The target was the histone family nucleoid-structuring protein H-NS, from Pseudomonadota.

Target sequence: MADIVTLKAICEELKLDPREARERLRAAASDPKANPELANSRKPRTPWQWVKGSNAEKEAKKVLWEPKK

Starting nanobody, numbered sequentially along the chain: EVQLLESGGGLVQAGDSLRLSCAASGRTSSILATGWFRQAPGKEREFVAAILFSEDITYYADSVKGRFTISRDNAKNTVYLQMNSLKPEDTAIYYCAAIPKDQGGHANAEAAYAYWGQGTQVTVSS

Predicted complex (target, then binder):
Amino acid sequence: MADIVTLKAICEELKLDPREARERLRAAASDPKANPELANSRKPRTPWQWVKGSNAEKEAKKVLWEPKK
Amino acid sequence: EVQLLESGGGLVQAGDSLRLSCAASGRTSSILATGWFRQAPGKEREFVAAILFSEDITYYADSVKGRFTISRDNAKNTVYLQMNSLKPEDTAIYYCAAIPKDQGGHANAEAAYAYWGQGTQVTVSS
Repeated sequence: MADIVTLKAICEELKLDPREARERLRAAASDPKANPELANSRKPRTPWQWVKGSNAEKEAKKVLWEPKK
Repeated sequence: EVQLLESGGGLVQAGDSLRLSCAASGRTSSILATGWFRQAPGKEREFVAAILFSEDITYYADSVKGRFTISRDNAKNTVYLQMNSLKPEDTAIYYCAAIPKDQGGHANAEAAYAYWGQGTQVTVSS
């Protein structure tokens, strides 16, 4: 079975505020030209989570690790 | 404790390439990410590039995108900055820096970088 990475785990790793992280992910997933894998991986009414190493997880981490504005 | 040592700087002409190395020693398993910063004479130090170790996620300053590539060799505890198509504006002291796992933070957050090398000079003549 592939390992699952949750948004909570990424926030713990990077020391991020989970509320701000969710806001960033929602905004990024709304731009499928910039973030196609993240947009395609969305599941309504479920926690953000991905298969470890997937393109969607990498896009999510990249979005979350970007400079805070 | 982590120690960082840069190498690979030098004097080159515009259009040339250089590869910088950042060798880490000490408690290297405590490193979350490594980044490169640079400081030109009379200017503030600025972010260049960073790599997050867990998935090799990279981030670049706009001024270097498409020309510079950050990578790492985990077996050698070394992070590289490949600098192609160098311009006189790239002239600076280049510093390697590391974010520890207990600090965290965003790719360009200079305050998150707890460990710093001494720097290596890159000079690009026109």

Nothing here was tested at the bench: the structures and all changes in binding are computed predictions.

The first mutant was S54R in the nanobody's CDR2, where Ser54 hydrogen bonded to the target's Glu13 and Lys61. By the score it was level with the starting design, which remained the current lead. Arginine gave up both hydrogen bonds and formed a salt bridge with target Glu57, but it also sat near the positive charges of target Lys52 and Lys61. A few other contacts shifted too, and the gains and losses probably cancelled.

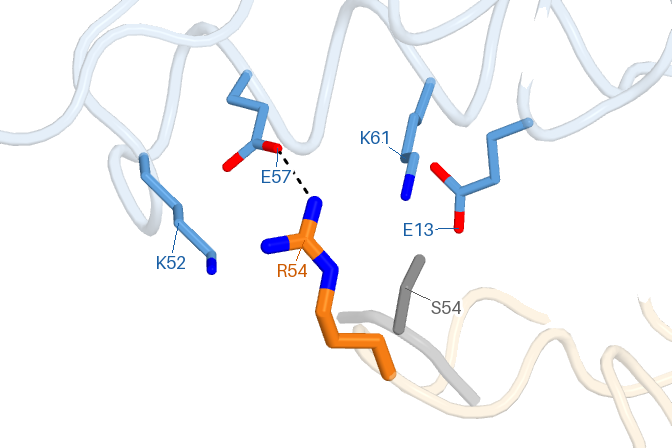
S54R with target Glu13, Lys52, Glu57 and Lys61, showing the old side chain in gray, the new one in orange and the target's residues in blue. Throughout, dashed lines are the polar contacts of just the one model drawn; the description keeps to bonds found in a majority of the models.

G105I changed a CDR3 glycine whose backbone hydrogen bonded to the backbone of target Leu14 and also to target Trp65. This mutant was inferior by the score, and no reliable binding pose emerged. A beta-branched side chain restricts the backbone, which may have kept the loop from lying against the target.

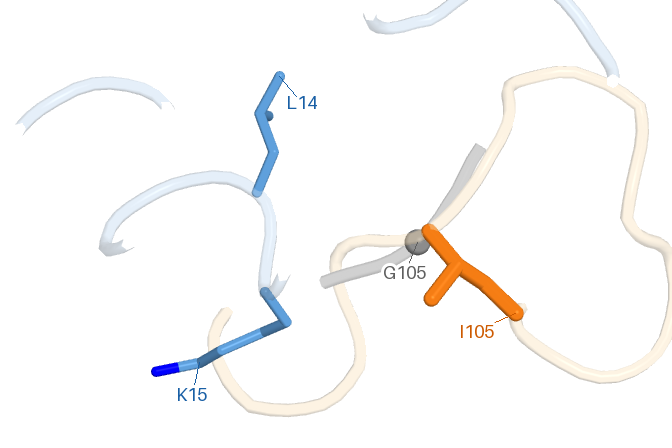
G105I beside target Leu14 and Lys15.

G105Y put an aromatic ring on the same link to target Leu14 and Trp65. It scored as inferior to the current lead. Both backbone hydrogen bonds survived, but the neighboring nanobody His106 lost its packing on target Trp65 and Glu66, along with its hydrogen bond to the Trp65 backbone. Taken with the isoleucine result, this suggested that a bulky side chain here disturbs the fit of the loop.

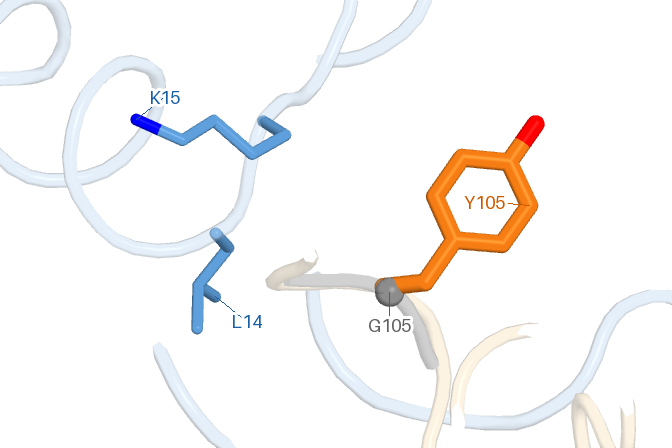
G105Y beside target Leu14 and Lys15.

One residue earlier, G104I replaced a glycine that only grazed target Leu14 and Lys15. The score judged it far inferior, and the complex could not be modelled with confidence. With so little direct contact to lose, the glycine may have mattered for the backbone angles it allowed.

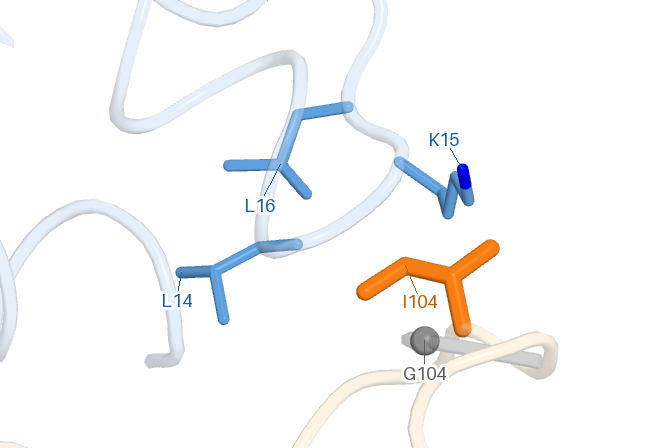
G104I with target Leu14, Lys15 and Leu16.

G104D placed a negative charge at that spot, where the glycine brushed target Leu14 and Lys15. The mutant came out inferior by the score, with its placement on the target uncertain. Since both a hydrophobic and an acidic replacement lost ground, the loop probably needed glycine's flexibility or small size.

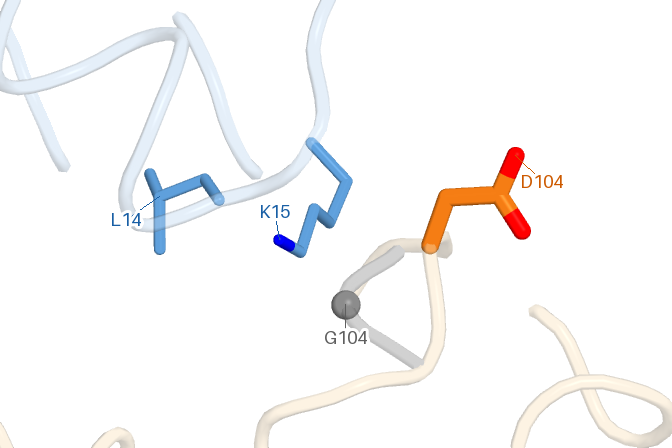
G104D with target Leu14 and Lys15.

Back in CDR2, L52R altered a leucine that rested against target Leu14 and Trp65. It was inferior to the current lead by the score and gave no dependable pose. A long, charged side chain was likely a poor match for this hydrophobic patch, especially with target Lys61 close by.

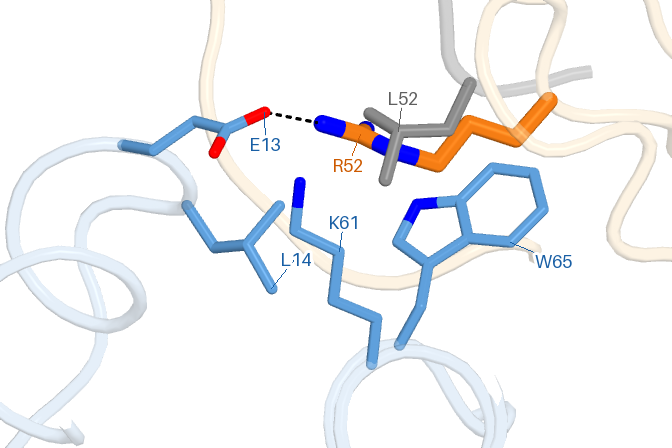
L52R among target Glu13, Leu14, Lys61 and Trp65.

N108D swapped an amide for a carboxylate at a CDR3 position that leaned on target Pro67. By the score this mutant was superior, and it became the current lead. Aspartate kept the Pro67 contact and added none, so the contacts did not explain the gain. A negative charge might suit this lysine-rich part of the target, although no salt bridge appeared.

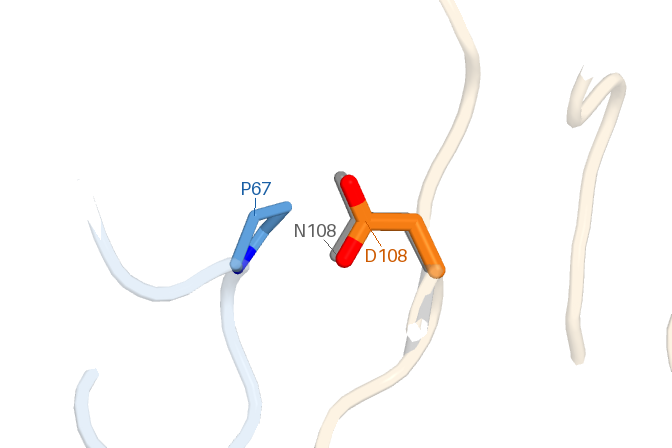
N108D next to target Pro67.

On that background, L52I exchanged the leucine for its isomer. In the current lead, nanobody Leu52 lay against target Leu14, Lys61 and Trp65. The mutant proved far inferior by the score, and no convincing complex was predicted. Isoleucine is similarly hydrophobic but branches closer to the backbone, so the site apparently depended on leucine's shape as well as its greasiness.

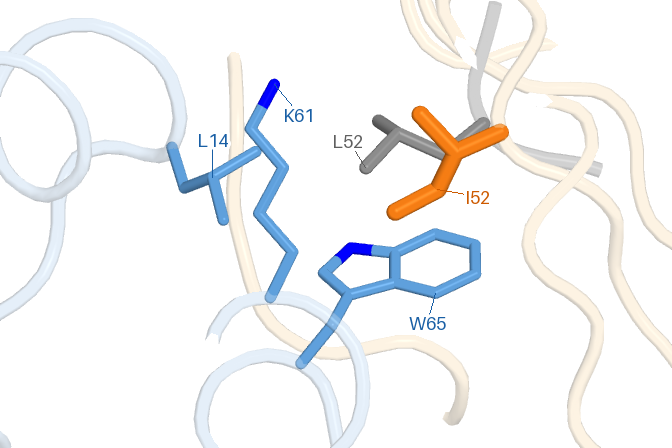
L52I with target Leu14, Lys61 and Trp65.

Y59I replaced a CDR2 tyrosine that sat on target Glu66 and Pro67. The score rated it superior, so it joined N108D in the current lead. Isoleucine held both contacts and also reached target Lys62 and Trp65. Elsewhere, nanobody Thr58 lost its backbone hydrogen bond to target Lys62, nanobody Glu55 stopped packing on target Glu57, and nanobody His106 stopped packing on target Trp65. The compact aliphatic side chain presumably fitted this surface well enough to outweigh those losses.

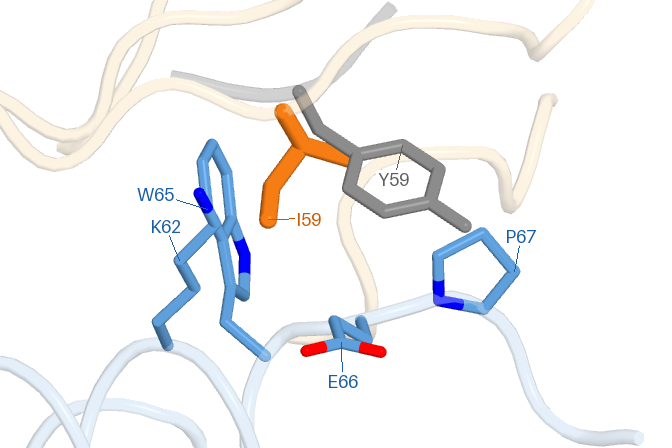
Y59I with target Lys62, Trp65, Glu66 and Pro67.

E55R/E110L changed two nanobody residues at once. Glu55 in CDR2 sat close to the like-charged target Glu57, while Glu110 in CDR3 had no lasting contact with the target. The double mutant was superior by the score, and both mutations were carried forward.

Arg55 formed a salt bridge with target Glu57, hydrogen bonded to the backbone of target Gly53 and Ser54, and packed against target Gly53 and Lys58. Nanobody Leu32 also picked up a contact with target Leu14, whereas Leu110 made no persistent one. Turning repulsion into attraction at position 55 was a plausible explanation, but neither mutation was tried alone, so the credit could not be assigned.

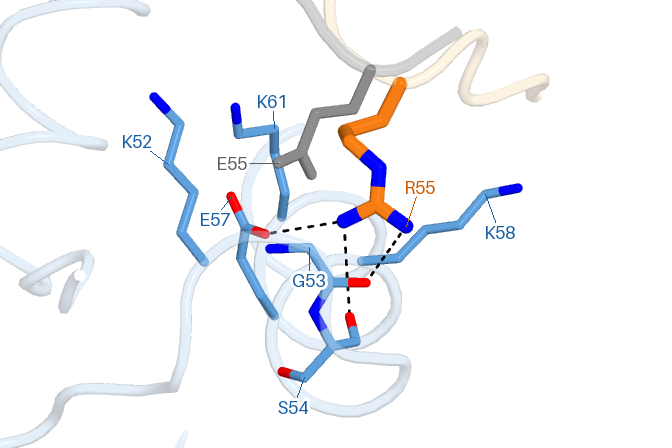
E55R with target Lys52, Gly53, Ser54, Glu57, Lys58 and Lys61.

Q103I altered a CDR3 glutamine that made only glancing contact with target Lys15. Against the current lead it was far inferior by the score, and its pose was unreliable. So faint a contact could not account for that. As at positions 104 and 105, isoleucine may have interfered with the shape of the loop.

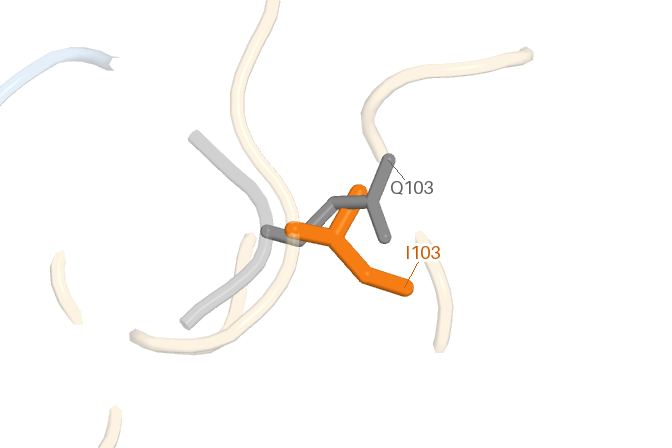
Q103I laid onto the earlier design's pose, with no target residue close enough to be drawn.

D102N removed the charge from a CDR3 aspartate that likewise just skimmed target Lys15. The score was essentially unchanged, and the mutation was not kept. Asparagine made the same marginal contact, suggesting that the charge contributed little.

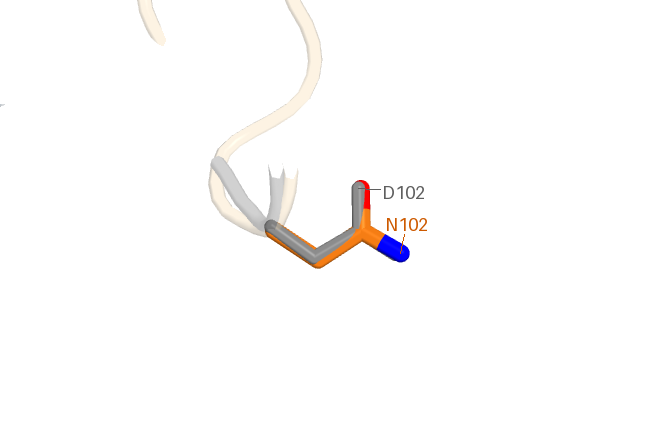
D102N, with no target residue near enough to show.

In CDR1, T34M lengthened a residue that had no consistent contact with the target. It scored on a par with the current lead and was set aside. Methionine found no stable contact either, and nanobody His106 lost its hydrogen bond to the backbone of target Trp65 at no evident cost.

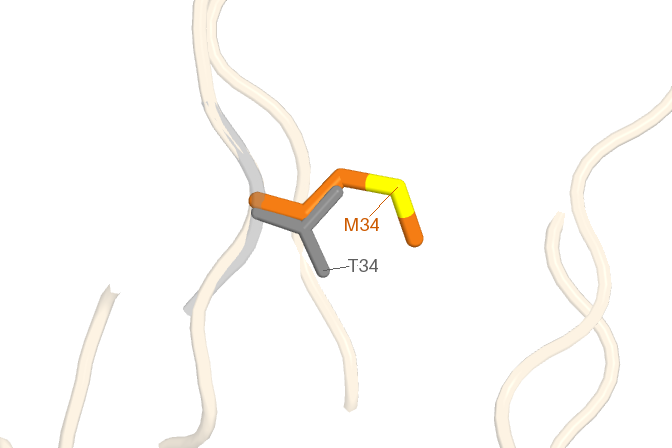
T34M, with no target residue within drawing range.

L52Y brought an aromatic ring to the position where leucine packed against target Leu14, Lys61 and Trp65. The result was far inferior by the score, with no trustworthy binding mode. Arginine, isoleucine and tyrosine had now all fared poorly here, which pointed to a snug site matched to leucine's size and branching.

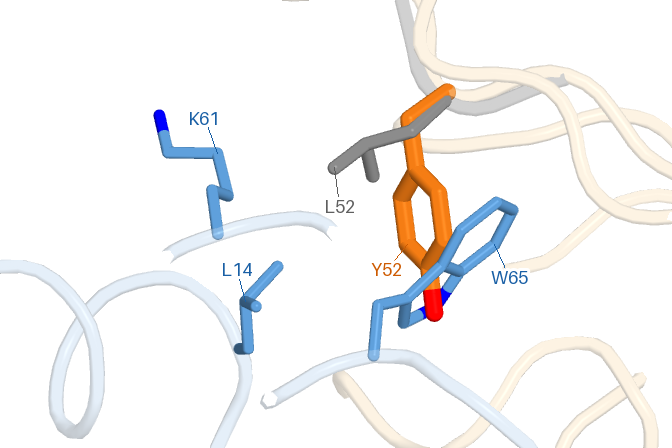
L52Y laid onto the earlier design's pose, with target Leu14, Lys61 and Trp65.

T34M/D102N combined the changes at nanobody Thr34, which had no regular target contact, and Asp102, which grazed target Lys15. By the score the pair was comparable to the current lead, which stayed in place. Met34 again added no contact, Asn102 still skimmed Lys15, and the His106 hydrogen bond to the target Trp65 backbone was again missing. The two mutations showed no sign of helping each other.

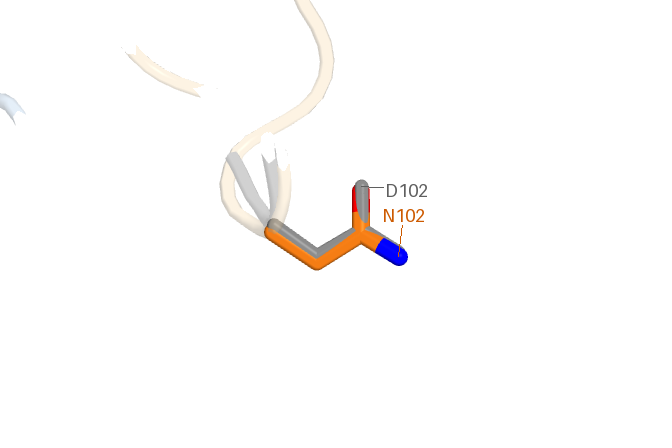
D102N in the T34M/D102N mutant, with no target residue close enough to appear.

I51Y enlarged a CDR2 residue that had only slight contact with target Trp65. The score placed it far inferior to the current lead, and the model could not dock it confidently. The residue at this position usually points into the nanobody's own fold, so tyrosine may have displaced CDR2, including the neighboring Leu52.

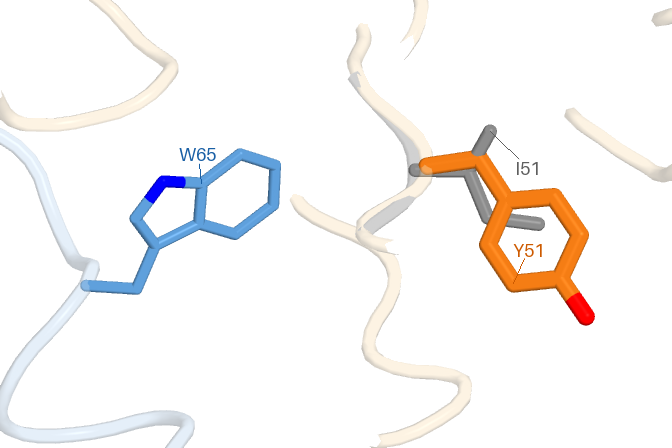
I51Y laid onto the earlier design's pose, with target Trp65.

I57V trimmed one carbon from a CDR2 side chain that lay along target Lys58, Lys61 and Lys62. It was about equal by the score and was not adopted. Valine retained all three contacts, so the extra carbon seemed dispensable for packing against the lysines' aliphatic stems.

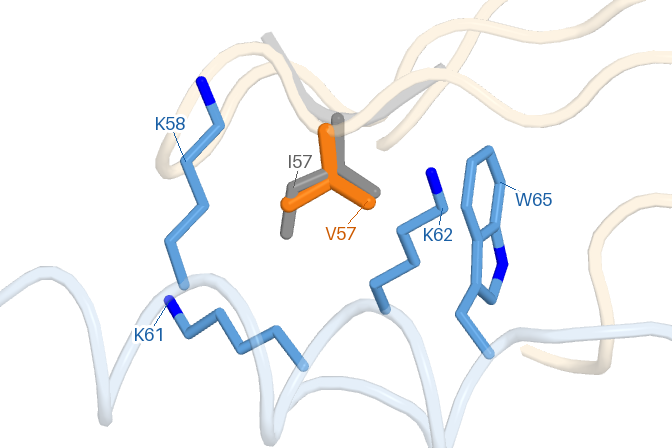
I57V with target Lys58, Lys61, Lys62 and Trp65.

The best design overall was therefore E55R/Y59I/N108D/E110L. It was far superior to the starting nanobody by the score, and its interface was predicted with confidence.

Final sequence: EVQLLESGGGLVQAGDSLRLSCAASGRTSSILATGWFRQAPGKEREFVAAILFSRDITIYADSVKGRFTISRDNAKNTVYLQMNSLKPEDTAIYYCAAIPKDQGGHADALAAYAYWGQGTQVTVSS

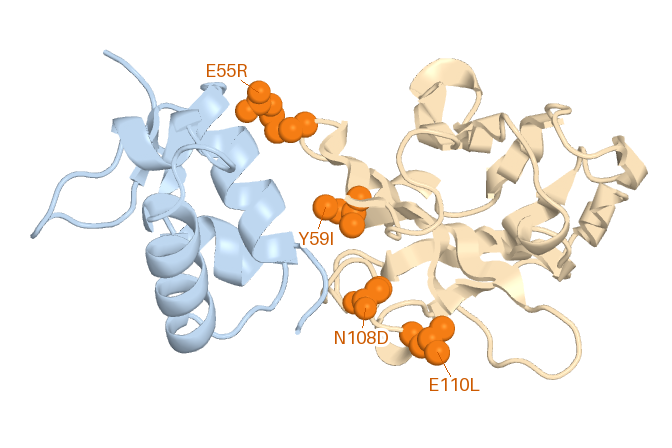
The whole final complex, with the target in pale blue, the nanobody in pale orange and the side chains that differ from the start as orange spheres.

For this target, the predictions favored hydrophobic cover over Trp65 and Leu14. Nanobody Ala33, Ala50, Leu52, Ile59 and Ala107 surrounded the tryptophan, while Leu32 and Leu52 met the leucine. Position 52 preferred leucine to everything else tried, 59 preferred isoleucine to tyrosine, and 57 accepted isoleucine or valine. In CDR3, Gly105 and Ala107 made backbone hydrogen bonds to target Leu14 and Trp65, and His106 bonded to the target backbone from Leu64 to Glu66.

Around that core, the predictions favored aspartate at nanobody position 108, beside target Pro67, and arginine at 55, facing target Glu57, though the arginine was only assessed together with Leu110. Ser54 supplied hydrogen bonds to target Glu13 and Lys61, but arginine served about as well there, and the changes at 34 and 102 made little difference. The things to avoid were replacing Leu52, Gly104 or Gly105, putting isoleucine at 103 or tyrosine at 51, and probably leaving a negative charge opposite target Glu57.